Interviewer: The target is the ERCC4 domain of EP364R, from African swine fever virus.

Target sequence: FLVADHREHHVIPFLKTDFHHMHQNPIQKNQAFLEIKQLFTGDYLICKSPSTILACIERKTYKDFAASLKDGRYKNRQKMLSLREQTNCQLYFFVEGPA

Starting minibinder: MRFILILRDEKGERRREVSEKEVLEVMERKIEAVRSGKKKRGAALFEGEDGTIYFSAAPEDDPEEKLYLPLRNLRVVLRKFGFPMPKDDPLFYN

Predicted complex (target, then binder):
């Protein structure tokens, strides 16, 4: 199932629509659920179960990403790396170009 | 740090090692190519040394594309994990 951080305001309405359509189609596999809550690490989690995290997704602007590379310090990345060490999940960064 | 640039189109996948500076230059080139009208989309895919996947995308010069860009990237990953997400236009990393 998918867990979205509650602060993903622009994306959540579209996700709710996608997951609503999945649940109304009796032909489709309906094992995909959307949960919205406060996340400590990442903006999205893909989970097989409440205790099994398959992937963690963090969104960053190009500017924030570039700054983190030049600074050499990855505080938010350290949270992501720690999560991967604990769960063996796949890490994703979505680097979105300048608005 | 080193990254792998992953180039993927309908012909296949190619991989090239790049530096941090090259990652930024590739992203800037993709953004400029879209803004100048040379390319439809400025998307790039990178893998870090630690196996982390970086999706970089710039919208087309189209306000509607900018609105949906985070959703398109998310749908790509969700499909990889077996979610029956709505299909979007193909997203190439070239």
């Amino acid at each position: 199932f998918l867990v979205a951080d509650h602060r993903e305001h622009h994306v959540i309405p579209f996700l709710k629509t996608d997951f609503h359509h999945m649940h109304q189609n009796p032909i489709q596999k309906n094992q995909a659920f959307l949960e919205i809550k406060q996340l400590f690490t990442g903006d999205y989690l893909i989970c097989k179960s409440p205790s099994t995290i398959l992937a963690c997704i963090e969104r960053k602007t190009y500017k924030d990403f570039a700054a983190s590379l030049k600074d050499g310090r990855y505080k938010n990345r350290q949270k992501m790396l720690s999560l991967r060490e604990q769960t063996n999940c796949q890490l994703y960064f979505f680097v979105e170009g300048p608005a | 740090m080193r990254f792998i640039l992953i180039l993927r189109d309908e012909k296949g996948e190619r991989r090239r090692e790049v530096s941090e500076k090259e990652v930024l230059e590739v992203m800037e080139r993709k953004i400029e190519a879209v803004r100048s009208g040379k390319k439809k989309r400025g998307a790039a895919l990178f893998e870090g040394e630690d196996g982390t996947i970086y999706f970089s995308a710039a919208p087309e010069d189209d306000p509607e594309e900018k609105l949906y860009l985070p959703l398109r990237n998310l749908r790509v990953v969700l499909r990889k994990f077996g979610f029956p997400m709505p299909k979007d236009d193909p997203l190439f990393y070239n």

Designer: Every structure and binding outcome here is computed, and none is measured.

Interviewer: Is the binder mutation F55L harmful or helpful to the complex?

Designer: Neither; it is predicted to be roughly neutral. Position 55 lies in the binder's fourth strand, and either residue makes backbone hydrogen bonds with target Phe93 and Val95 while resting against Phe94. The ring seems dispensable. The starting design remains our reference.

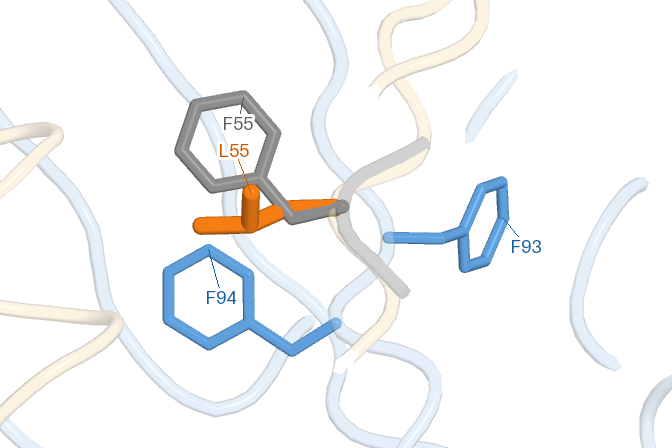
F55L beside target Phe93 and Phe94, with the old side chain gray, the new one orange and target residues blue. Dashes in these pictures mark polar contacts in a single prediction; the text goes by what most predictions agree on, which may be fewer bonds.

Interviewer: Does N73D reduce how well the binder holds on?

Designer: No, the predicted hold is about the same. In the binder's second helix, both residues touch target Phe94, so the added charge appears tolerated. The reference keeps asparagine.

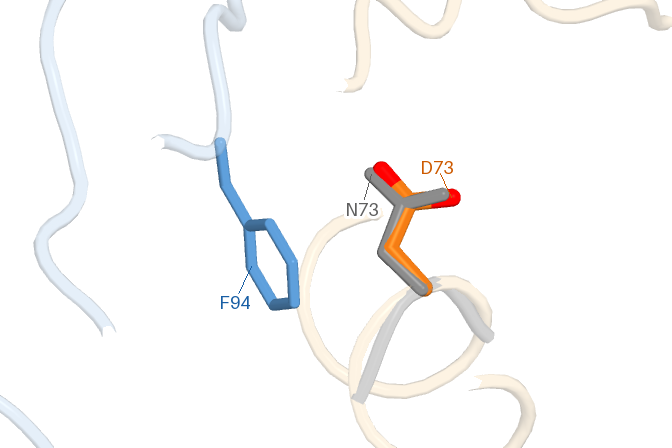
N73D beside target Phe94.

Interviewer: Is A58V deleterious to binding?

Designer: No, it is predicted to be advantageous, and this mutant becomes the reference. Alanine in the binder's fourth strand has no steady target contact, while valine just grazes target Gly97 and Pro98. So light a touch hardly explains the gain.

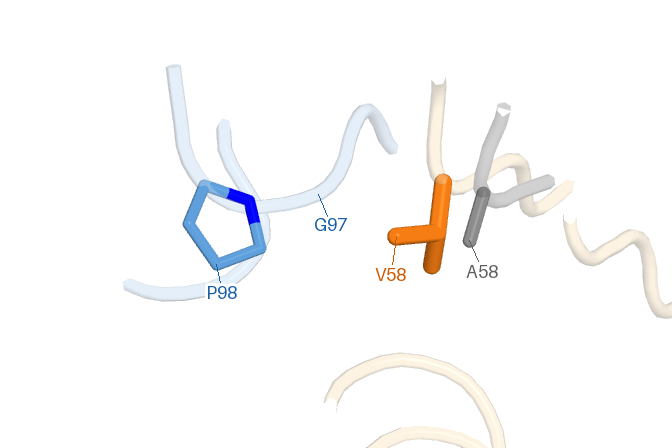
A58V with target Gly97 and Pro98.

Interviewer: Would M27F be a gain or a loss for binding?

Designer: Neither, as modelled. Methionine in the binder's first helix leans on target Tyr62, and phenylalanine also reaches Val95, Glu96 and Gly97. The wider contact brings no evident benefit, so methionine stays.

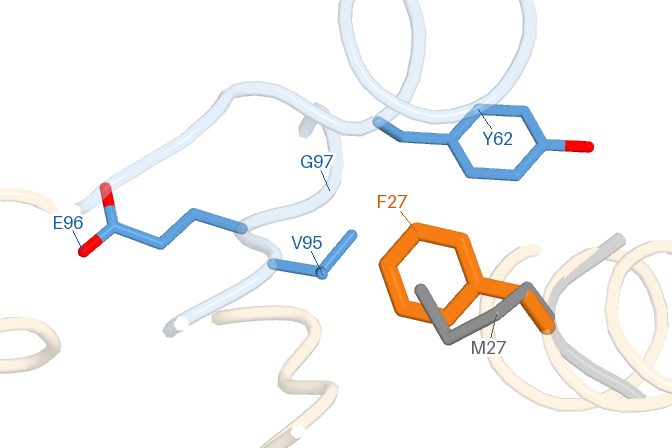
M27F with target Tyr62, Val95, Glu96 and Gly97.

Interviewer: Does V58N compromise recognition of the target?

Designer: Probably, according to the prediction, so valine stays. Asparagine sits against target Gly97, which valine only brushes, but binder Phe55 loses contact with target Tyr92. A polar residue with less preference for strands may suit this spot poorly.

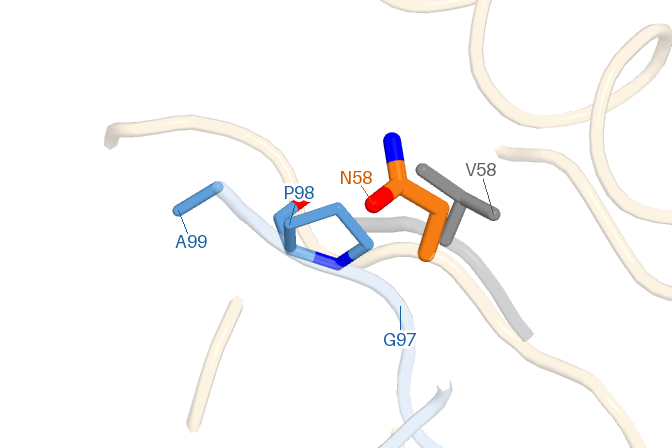
V58N with target Gly97, Pro98 and Ala99.

Interviewer: Is V77W/F83P/P84L harmful or helpful?

Designer: Probably harmful to the predicted complex, and it is dropped. Tryptophan in the binder's second helix retains target Tyr92 and Phe94 but loses Ile57. In the following loop, proline at 83 trades target Phe1, Phe19, Ala32 and Ile46 for Gln28 and Gln31, while leucine at 84 leaves target Met22 and only skims Gln28. Lost hydrophobic contact may be the cost, but no mutation can be singled out.

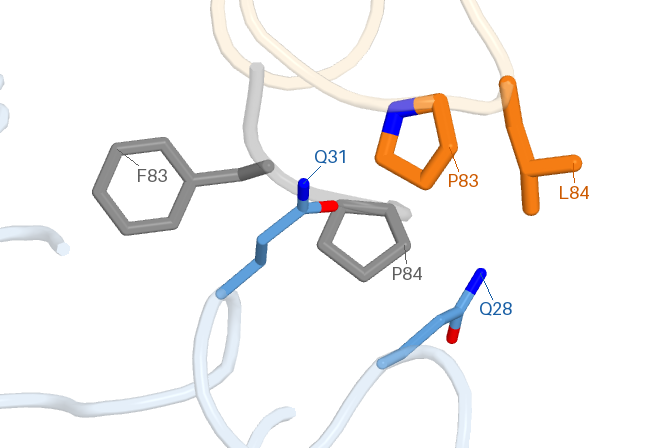
F83P/P84L near target Gln28 and Gln31, with the old binder laid onto the new pose.

Interviewer: Does T52L loosen the binder's hold?

Designer: No, the computed hold is essentially unaffected. Threonine in the fourth strand lies against target Leu91 and Phe93. Leucine instead bonds to their backbones and touches target Tyr92, the role binder Ile53 has in the starting design. That suggests the strand slips by a residue, to no advantage, and the reference stands.

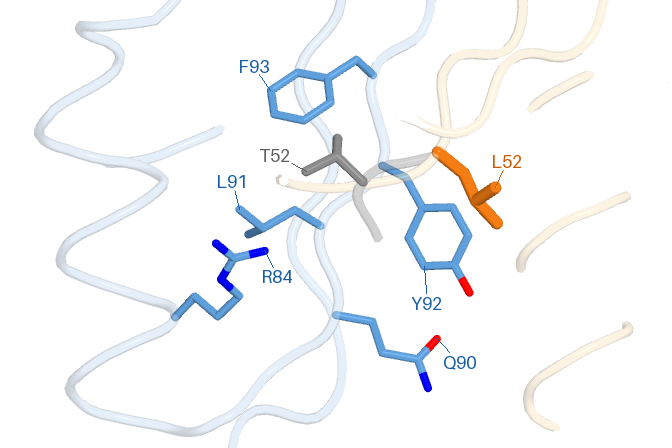
T52L with target Arg84, Gln90, Leu91, Tyr92 and Phe93.

Interviewer: Is L71K/V77I/M85F deleterious to binding?

Designer: Yes, it is predicted to be deleterious, and none of it is kept. In the binder's second helix, lysine retains target Phe14 and adds a salt bridge to Asp18, while isoleucine loses target Ile57. The loop phenylalanine adds target Phe19 to methionine's contacts. Both replacements of binder Val77 lose target Ile57, hinting that extra bulk fits badly, though neither is tested alone.

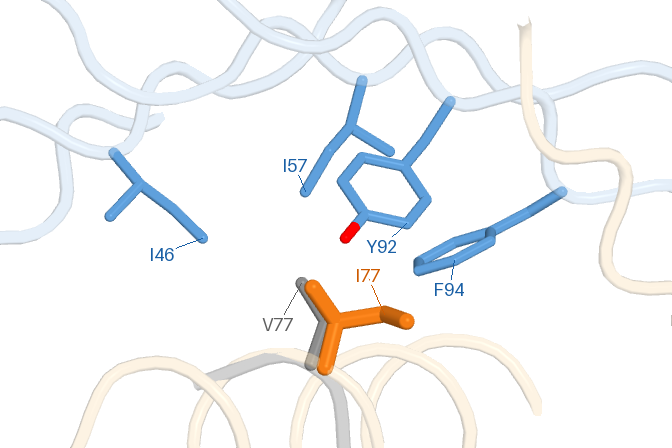
V77I with target Ile46, Ile57, Tyr92 and Phe94.

Interviewer: Would F83V be a gain or a loss?

Designer: A predicted gain, and it joins the reference. Valine in this binder loop keeps target Phe1 and Ile46 but gives up Phe19 and Ala32. Elsewhere, binder Thr52 gains a hydrogen bond to target Arg77. A compact hydrophobic residue may let the binder settle better while preserving contacts that proline loses.

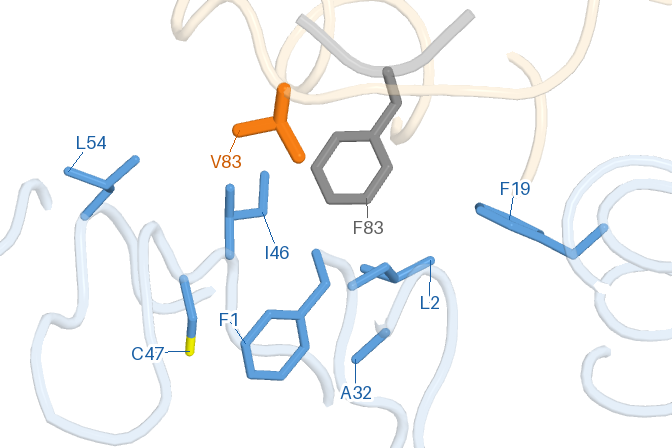
F83V with target residues including Phe1, Phe19, Ala32 and Ile46.

Interviewer: Does V58S compromise recognition?

Designer: Yes, predicted recognition is far worse, so valine remains. Where valine now nestles against target Gly97, serine makes a backbone hydrogen bond to it, and binder Ala57 loses its own bond to that glycine. Since alanine and probably asparagine also trail valine, I infer that its branched, nonpolar side chain helps keep this strand aligned.

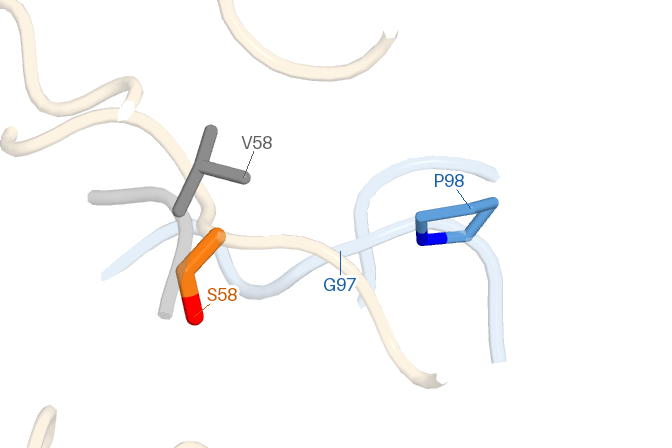
V58S with target Gly97 and Pro98.

Interviewer: Does Y68P/P70L harm or help the complex?

Designer: It harms the modelled complex and is set aside. Both positions are in the binder's second helix. Leucine at 70 keeps target Val11 and Arg59 and adds Phe94, but proline at 68 loses tyrosine's contact with target Phe14. The new proline might also distort the helix, although this mutant cannot separate the mutations.

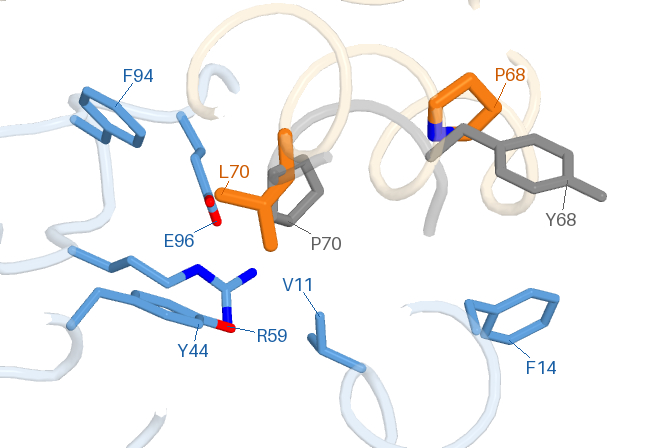
Y68P/P70L with target residues including Val11, Phe14, Arg59 and Phe94.

Interviewer: Does L91F weaken the hold on the target?

Designer: No, the expected hold is much the same. Neither side chain at this binder loop position touches the target steadily, which may be why. The reference is unchanged.

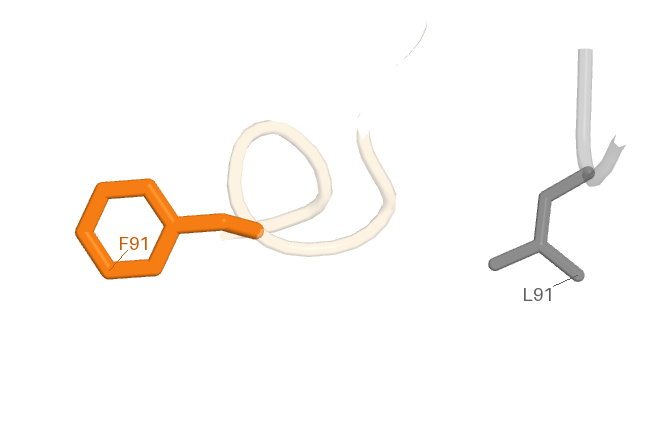
L91F, with the old binder laid onto the new pose and no target residue close enough to draw.

Interviewer: Is L24V/K87Q deleterious?

Designer: No, it is neutral for predicted binding and is not carried forward. Leucine in the binder's first helix touches target Tyr62, Ala66, Leu69 and Lys70, whereas the shorter valine reaches only Leu69. Binder loop position 87 has no steady contact either way. Leucine's full reach seems unnecessary.

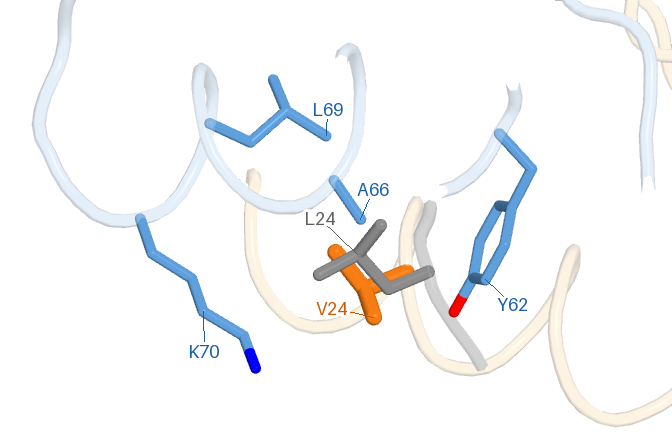
L24V with target Tyr62, Ala66, Leu69 and Lys70.

Interviewer: Would F55Y be a gain or a loss for binding?

Designer: A loss, by prediction, so phenylalanine stays. Tyrosine preserves the strand's backbone bonds and its contact with target Phe94, even adding Tyr92, so its contacts do not explain the result. Given that leucine is tolerated, the hydroxyl may be costly to bury among those rings.

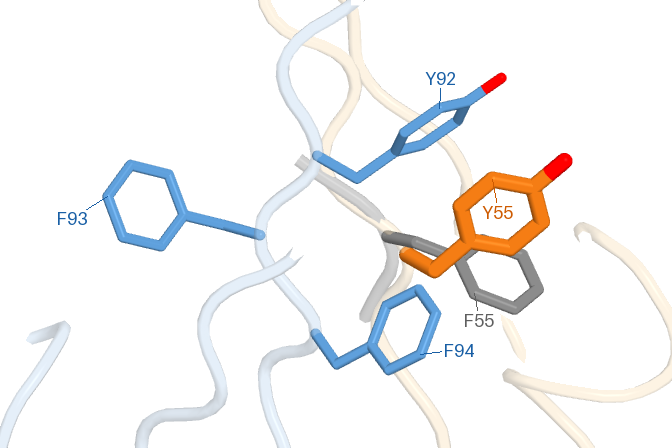
F55Y with target Tyr92, Phe93 and Phe94.

Interviewer: Does S56V/P70L compromise recognition?

Designer: No, predicted recognition improves, and both mutations enter the reference. Valine in the fourth strand, like serine, only brushes target Val95. Leucine in the second helix again adds target Phe94 to Val11 and Arg59. Valine may steady the strand and leucine may fill hydrophobic space, but neither earns sole credit, especially as P70L loses when paired with Y68P.

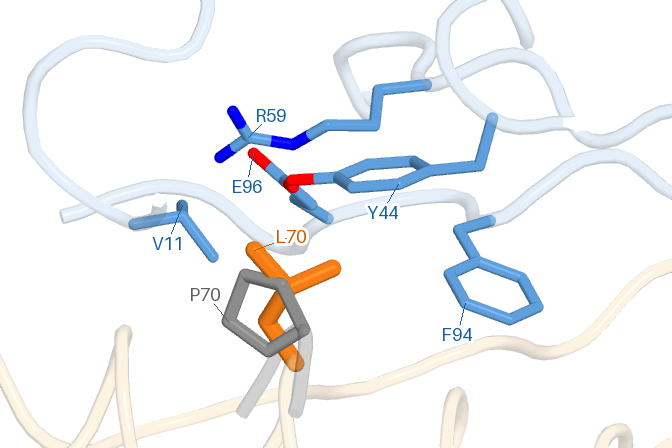
P70L with target Val11, Tyr44, Arg59, Phe94 and Glu96.

Interviewer: Is D50T harmful or helpful to the complex?

Designer: Slightly harmful in the prediction. Aspartate in this binder loop forms salt bridges with target Arg77 and Arg84. Threonine hydrogen bonds to Arg84 but offers no charge, which probably accounts for the small setback. Aspartate is retained.

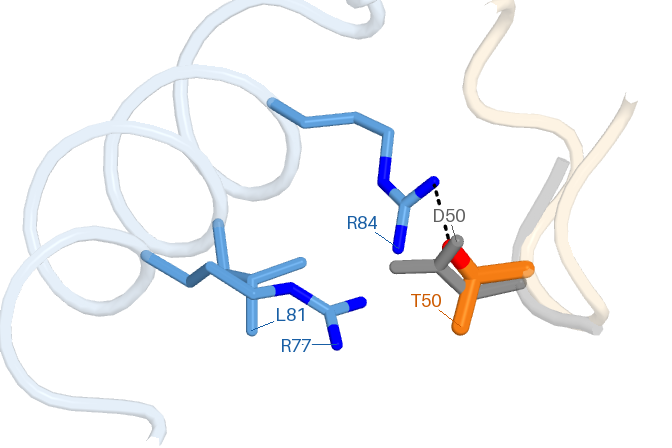
D50T with target Arg77, Leu81 and Arg84.

Interviewer: Does D89K reduce the binder's grip?

Designer: No, the modelled grip is about equal. Neither residue at this binder loop position has a steady target contact in this comparison, so reversing the charge seems to matter little. The reference stands.

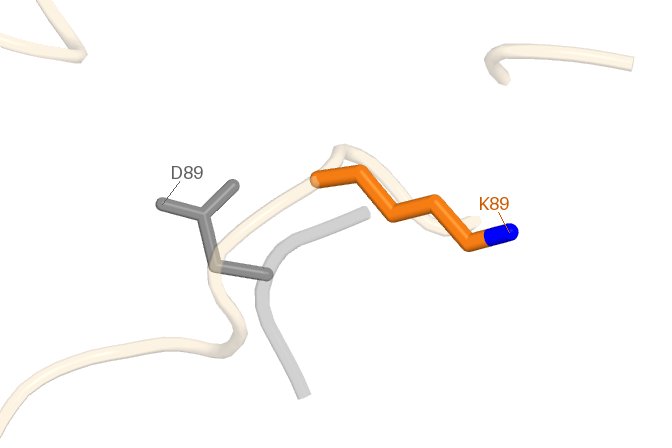
D89K, with no target residue close enough to draw.

Interviewer: Is Y54V/F55L/P59S deleterious to binding?

Designer: No, it is predicted to be slightly advantageous, and all three are kept. In the fourth strand, valine retains target Phe65 and Phe93 but loses tyrosine's hydrogen bond to Arg77, and leucine preserves phenylalanine's contacts. In the next loop, serine makes a backbone hydrogen bond with target Gly97, which proline only grazes. That may extend the strand pairing, though its share of the gain is unknown.

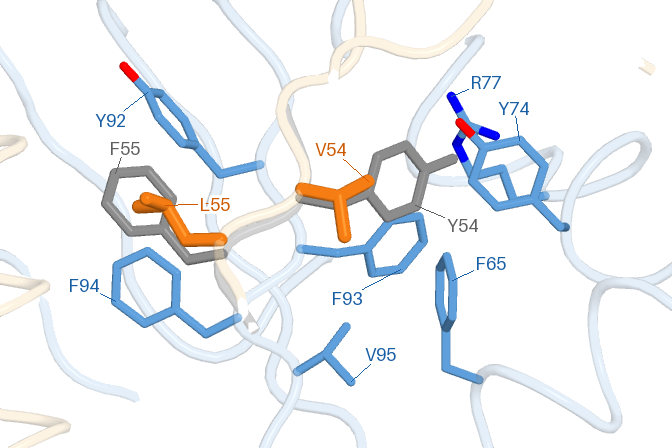
Y54V/F55L with target residues including Phe65, Arg77, Tyr92, Phe93 and Phe94.

Interviewer: Which design comes out best overall?

Designer: The one carrying Y54V/F55L/S56V/A58V/P59S/P70L/F83V. Its predicted binding is far better than the starting design's, and its interface is modelled with confidence.

Final sequence: MRFILILRDEKGERRREVSEKEVLEVMERKIEAVRSGKKKRGAALFEGEDGTIVLVAVSEDDPEEKLYLLLRNLRVVLRKFGVPMPKDDPLFYN

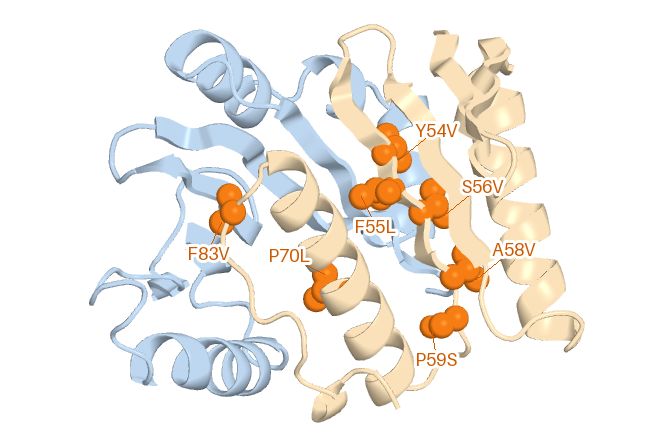
The whole final complex, with the target pale blue, the binder pale orange and side chains that differ from the start as orange spheres.

Interviewer: What does this target want from a binder?

Designer: The predictions favor a strand that pairs with the target's backbone, using binder Ile53, Leu55, Ala57 and the adjoining Ser59 against target Leu91, Phe93, Val95 and Gly97. Mostly nonpolar side chains suit that strand, with leucine or phenylalanine at 55 and, most clearly, valine at 58. Just before it, binder Asp50 supplies a negative charge for target Arg77 and Arg84.

Hydrophobic helix faces flank the strand. Binder Leu24 and Met27 cover the patch around target Tyr62, Phe65 and Leu69, with some latitude in size, while binder Leu70, Leu74 and Val77 gather around target Phe94. At binder position 83, a compact valine is favored against target Phe1 and Ile46.

The predictions argue against serine and probably asparagine at binder position 58, tyrosine at 55 and, mildly, losing the charge at 50. Extra bulk at 77 and proline at 68 or 83 are suspect, though only from combined mutations. More contact alone does not ensure better predicted binding.